The patch that this nanobody covers is a mixed one, built from helices, loops and strand residues, with greasy side chains lying next to both acidic and basic ones. It belongs to a protein of the ribosomal L7Ae/L30e/S12e/Gadd45 family from Aminomonas paucivorans. Everything said below about structure or binding is a computed prediction; none of it has been measured at the bench.

Target sequence: MEGGPKREERILGCLGILRRMGALVPGQDRVERALRSSGKWLVLFAEDTNGAVLRRLGALAARQGATIRPLKGIDRRLLGERLGLRPVQVLALPADEPLAERLSGWCDEGSDVHEQNQGV

Starting nanobody: QVQLQESGGGLVQAGGSLRLSCAASGSISNIIAMGWYRQAPGKEREFVAAITRGGDTIYADSVKGRFTISRDNAKNTVYLQMNSLKPEDTAVYYCAVKKRVDGVRLYWGQGTQVTVSS

Predicted starting complex, target first:
Amino acid sequence: MEGGPKREERILGCLGILRRMGALVPGQDRVERALRSSGKWLVLFAEDTNGAVLRRLGALAARQGATIRPLKGIDRRLLGERLGLRPVQVLALPADEPLAERLSGWCDEGSDVHEQNQGV
Amino acid sequence: QVQLQESGGGLVQAGGSLRLSCAASGSISNIIAMGWYRQAPGKEREFVAAITRGGDTIYADSVKGRFTISRDNAKNTVYLQMNSLKPEDTAVYYCAVKKRVDGVRLYWGQGTQVTVSS
């Protein structure tokens, strides 16, 4: 039996909490509108986000000073299924939401694999 | 626009109880959730509990079974009943309101101190 939830399960569980609170902005059009409004955002991209969508919304997010994180291991179908939505490529939530920092940290854990492979 | 006023904090012995209140006033249209976060010294602000417009309640794992959130819609007031308090619950507790305005916006109260002595 593996100990505690895997990284992806922690992310999806947290997104589920945020979804139930009404704190997620799902989908390309709504995320674009949120980014053009005032406030600071965390933007999450599913692993299989379309390249054109990633470039367009990624550039907008960067211009607006948003934090951007890829959801490694989590594709649009899994996001949709777990959040009670159709498949969704992109999500946003307010950056001052305290759960956003936890999500960012779990997203960053996926990058540590390369450091473990540094060796002889 | 929206104003939040917390009350009910204080000093209590471990095992005791407190009830927090947060009254929302001003621009209260489009509120989709109300809830509580807390921040202990040297730690990040963390989620505690929330109640949605539809009445769904959501709790952090650390408080499930001990804390109960409720709302009086007529008064636009949310309550947090905190039972079986532990020293680890010591923090400033912040009321938060989420509104649907071009996505989601958070609004914060000034906070109320809860101190649980051993």

Both chains are numbered sequentially as shown, so the nanobody numbers don't follow an antibody scheme. On the target, I17, M21 and L99 offer a nonpolar surface, A23 and P94 sit close to W41, and E97 and E101 bring negative charge. In the starting model, the binder's F47 and I58 cover the I17/M21 area. Its CDR3 reaches A23, S37, S38 and P94, while framework residues Y37, R45 and W108 contact P98.

The first candidate carries A33N, a swap in CDR1. Predicted binding is improved, and N33 joins the parent. A33 makes only slight contact with the target's M21, whereas the N33 side chain hydrogen-bonds to the M21 backbone. A polar side chain can make that bond and alanine's methyl group can't, which probably explains the gain.

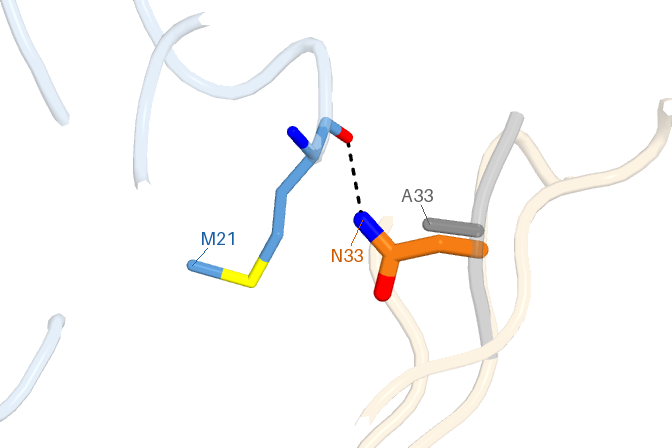
A33N beside target residue M21, with the old side chain in gray, the new one in orange and the target in blue. The close-ups each come from a single predicted structure, whose polar contacts are dashed; the description keeps to bonds found in a majority of the models.

Next comes D102A, in CDR3. Predicted binding is reduced, so the parent keeps D102. The aspartate packs against target S37; A102 has a backbone hydrogen bond to S37 instead, and A50 of the binder loses its packing on M21. The likely cost is the aspartate's polar, charged group, which alanine lacks.

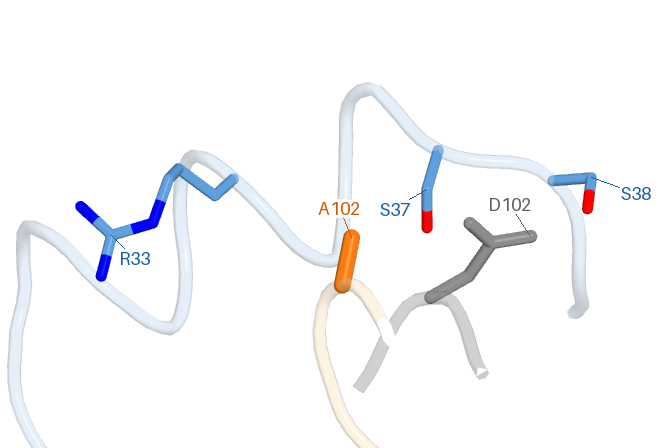
D102A near target residues R33, S37 and S38.

T52P is a CDR2 swap. It leaves predicted binding improved, and P52 is carried forward. The contacts don't say much about why: both T52 and P52 only graze target R20. The one recorded gain is at a neighbor, where N33 now also packs on M21. Proline's rigidity might help the loop, but that is a guess.

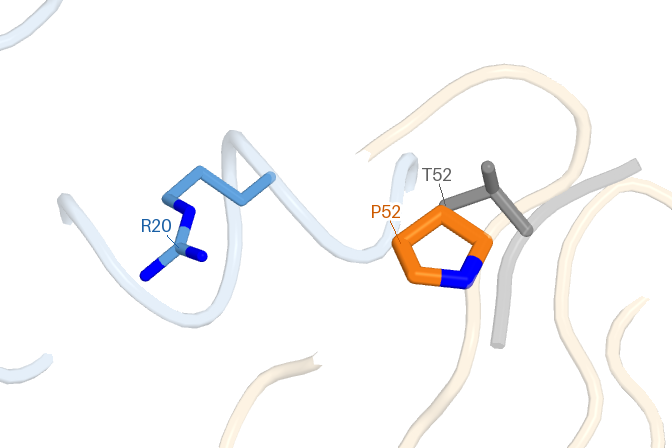
T52P next to target residue R20.

V104G changes the middle of CDR3, and predicted binding is sharply reduced. The parent stays as it is. V104 packs on target A23 and P94; for the glycine version the model settles on no reliable placement, so there are no new contacts to read. Glycine has no side chain to fill that nonpolar spot, which is the probable problem.

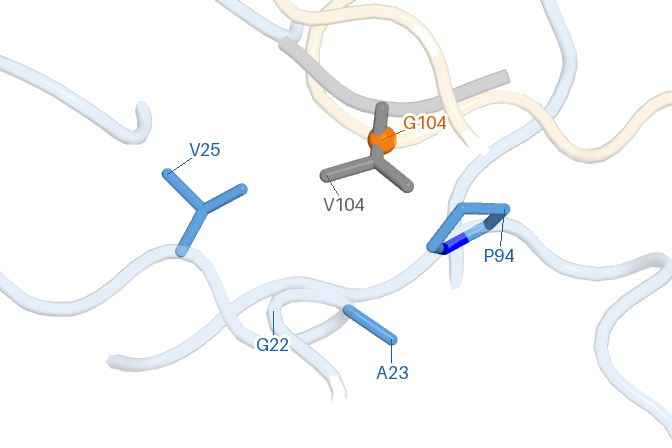
V104G near target residues G22, A23, V25 and P94.

I58L/L106R pairs a CDR2 swap with a CDR3 swap. Predicted binding is sharply reduced, and neither swap is kept. In the parent, I58 packs on I17, R20 and M21, and L106 on P94, D96 and E97. The candidate has no trustworthy modelled pose, and since the swaps arrive together, the loss can't be assigned to either one.

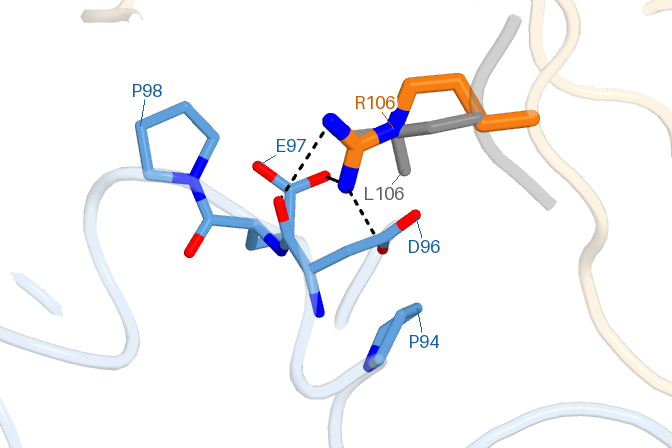
L106R, from the I58L/L106R candidate, near target residues P94, D96, E97 and P98.

G103F puts a large aromatic into CDR3. Predicted binding is essentially unchanged, and the parent retains G103. The glycine just touches W41, while F103 packs on the target's V25, R33, A34 and W41, and the binder's R100 gains a hydrogen bond to the G22 backbone. Against that, I58 loses its packing on M21, D102 its packing on S37, and R105 its hydrogen bond to S38. The new contacts seem to be paid for with old ones.

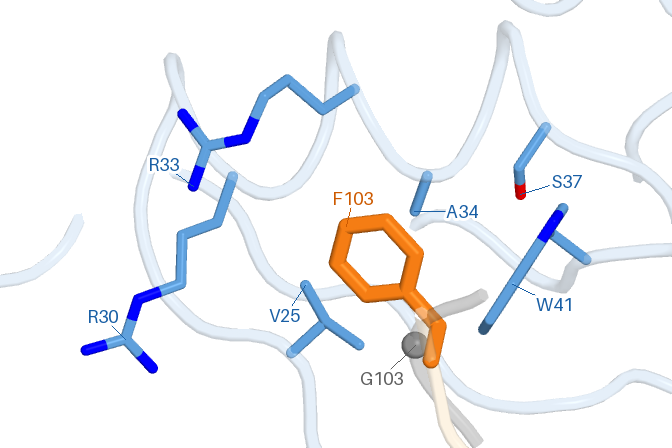
G103F near target residues V25, R30, R33, A34, S37 and W41.

D56I/I58S makes two swaps in CDR2, and predicted binding is sharply reduced. The parent is not altered. D56 barely meets R20, but I58 packs on I17, R20 and M21. No dependable pose is modelled for the pair. Replacing a nonpolar side chain with a small polar one on a greasy surface is a plausible cause, though D56I could contribute too.

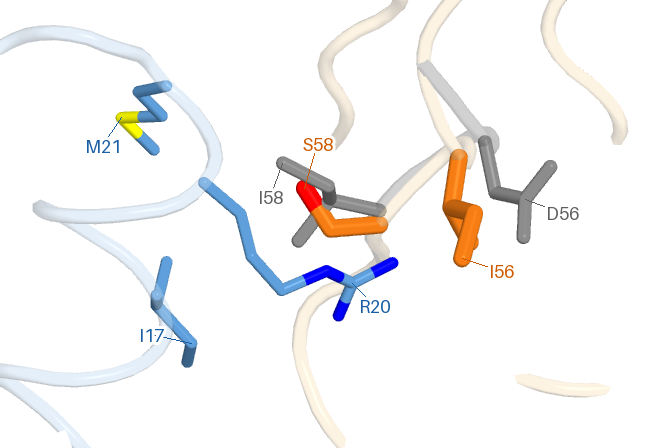
D56I/I58S laid onto the earlier design's pose, near target residues I17, R20 and M21.

V104L, tried by itself, adds a little bulk at the CDR3 position where glycine was tested. Predicted binding is reduced, and V104 remains in the parent. Leucine packs on the same two target residues as valine, A23 and P94, so the contacts don't explain the drop. Leucine's extra size may fit less well here.

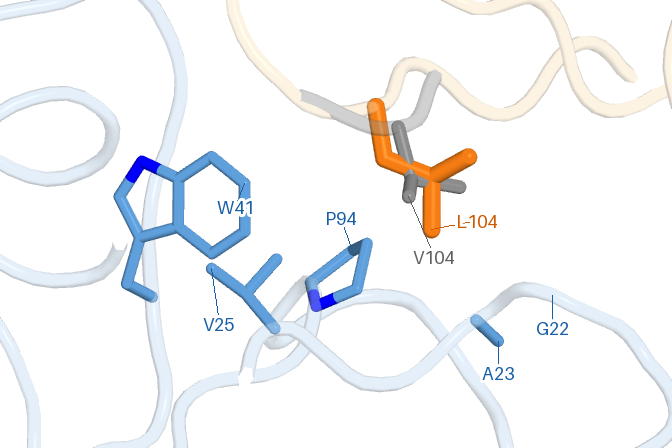
V104L near target residues G22, A23, V25, W41 and P94.

With R105T, also in CDR3, predicted binding is sharply reduced and the parent holds on to R105. That arginine hydrogen-bonds to target S38. The threonine candidate has no pose worth reading, so its contacts are unknown. Threonine is shorter and uncharged, and may not be able to replace what arginine does.

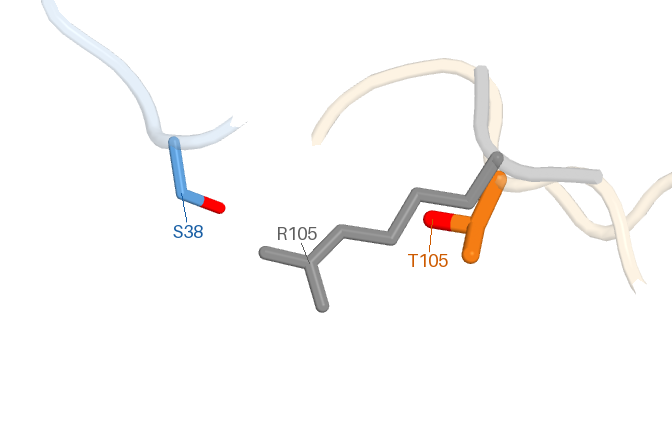
R105T near target residue S38.

K98L/V104L brings the leucine at 104 back, this time with a second CDR3 swap. Predicted binding is improved, and both leucines enter the parent. K98 packs on A23 and forms a salt bridge with target E97; L98 keeps the A23 packing and gives up the salt bridge. L104 now reaches W41 as well as A23 and P94, and D102 gains a side-chain hydrogen bond to the S38 backbone. N33's packing on M21 and R105's hydrogen bond to S38 disappear. V104L alone did not help, so the benefit depends on K98L or on the combination; a nonpolar pair may simply suit this nonpolar spot better.

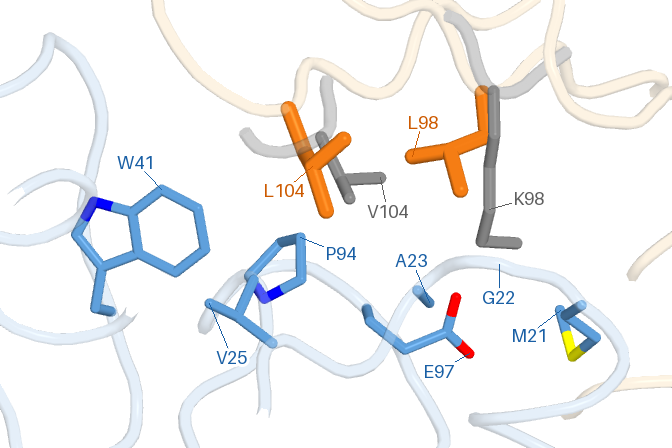
K98L/V104L near target residues M21, G22, A23, V25, W41, P94 and E97.

P52L/I58W reworks CDR2 with two larger side chains. Predicted binding is sharply reduced, and the parent keeps P52 and I58. L52 packs on M21, which P52 only grazes, but W58 packs on R20 alone where I58 also covers I17 and M21. T57 loses its backbone hydrogen bond to R20, although L104 picks up V25. Tryptophan may be too big for the site, but the two swaps are not separated.

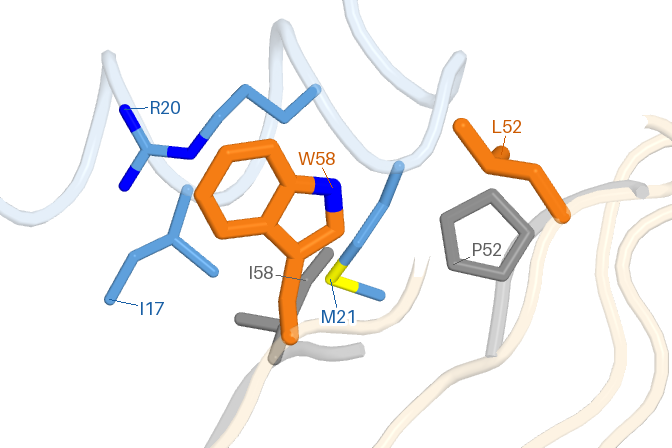
P52L/I58W near target residues I17, R20 and M21.

D102I/L106R makes two CDR3 swaps, and again predicted binding is sharply reduced, so the parent is untouched. D102 packs on S37 and hydrogen-bonds to S38; I102 only packs on S37. L106 packs on D96, while R106 forms a salt bridge with E97. That new salt bridge evidently doesn't make up for the damage, and part of the loss may come from a nonpolar isoleucine that can't replace aspartate's hydrogen bonds.

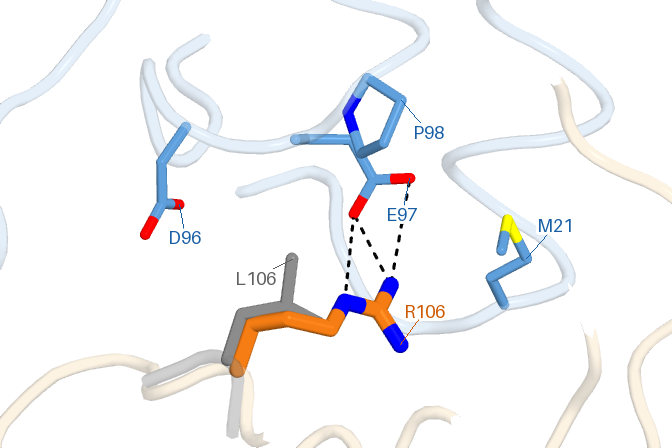
L106R, from the D102I/L106R candidate, near target residues M21, D96, E97 and P98.

P52S returns to CDR2 with a small polar residue. Predicted binding is reduced, and P52 stays. Proline's light touches on R20 and M21 vanish, and A50 stops packing on M21, while R105 regains a hydrogen bond to S38. Serine is more flexible than proline, which may matter, but the contact changes are too small to settle it.

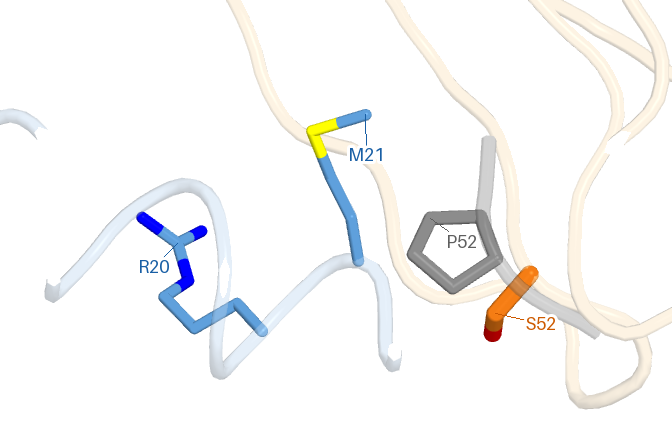
P52S near target residues R20 and M21.

I32V trims one CDR1 side chain slightly. Predicted binding is essentially unchanged, and the parent keeps I32. Both residues pack on target G22, as expected from two similar nonpolar side chains.

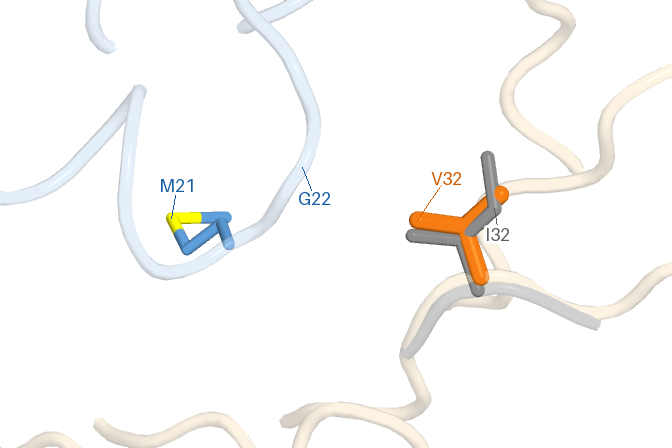
I32V near target residues M21 and G22.

I32Y puts a bulky aromatic at that same position. Predicted binding is sharply reduced, and the parent stays put. Y32 packs on M21 as well as G22, L104 adds V25, and D102 gains a backbone hydrogen bond to S37. N33, however, trades its hydrogen bond to the M21 backbone for mere packing. The tyrosine's size probably disturbs its neighbor.

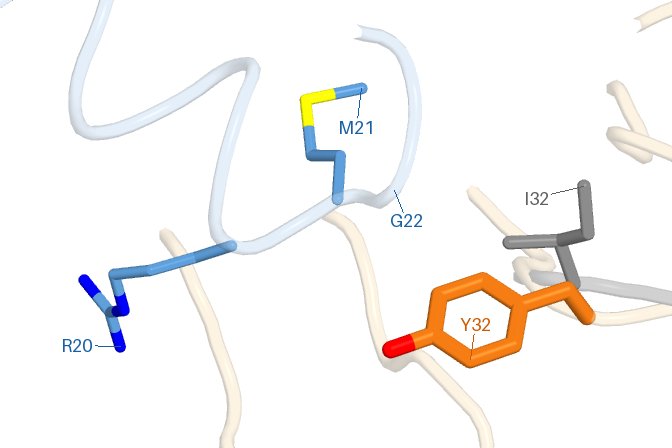
I32Y near target residues R20, M21 and G22.

L106H is a single CDR3 swap, and predicted binding is essentially unchanged, so L106 remains. L106 packs on D96; H106 packs on P94, D96 and E97 and hydrogen-bonds to D96 and E97. Those extra polar contacts bring no predicted gain, and the model doesn't show why.

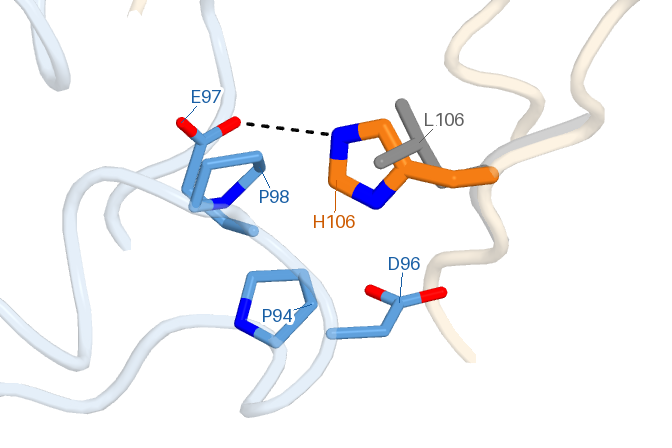
L106H near target residues P94, D96, E97 and P98.

The best design overall is therefore the parent carrying A33N, T52P, K98L and V104L. Its predicted binding is far better than the starting nanobody's, and its interface is modelled with confidence.

Final nanobody: QVQLQESGGGLVQAGGSLRLSCAASGSISNIINMGWYRQAPGKEREFVAAIPRGGDTIYADSVKGRFTISRDNAKNTVYLQMNSLKPEDTAVYYCAVLKRVDGLRLYWGQGTQVTVSS

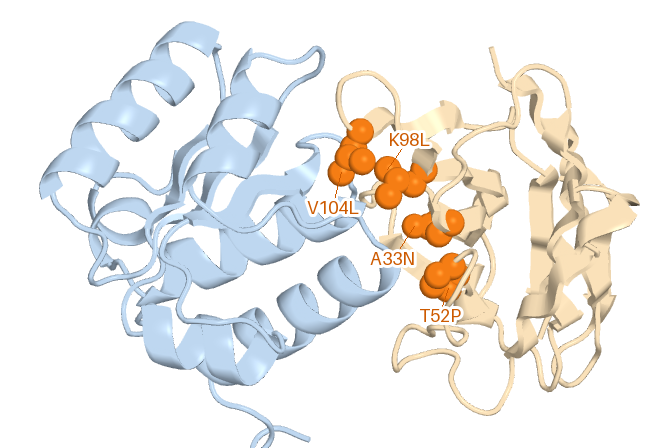
The whole final complex, with the target in pale blue, the binder in pale orange and the side chains that differ from the start as orange spheres.

Overall, the predictions favor a binder that matches this target's nonpolar patches and places a few polar groups precisely. Position 33 wants a side chain that can hydrogen-bond to the M21 backbone, and position 32 a modest aliphatic one, not a bulky aromatic. Position 52 does best with proline over threonine or serine. I58, over I17, R20 and M21, looks worth keeping: every candidate that changes it fares far worse, though always with a second swap. In CDR3, 104 needs a real side chain, with leucine favored only alongside L98. Aspartate at 102 beats alanine, and arginine at 105 beats threonine. Position 106 tolerates leucine or histidine; arginine there appears only in failing pairs, so it is suspect but not proven harmful. The thing to avoid is counting contacts as gains in themselves, since F103, Y32 and H106 all add some without improving predicted binding.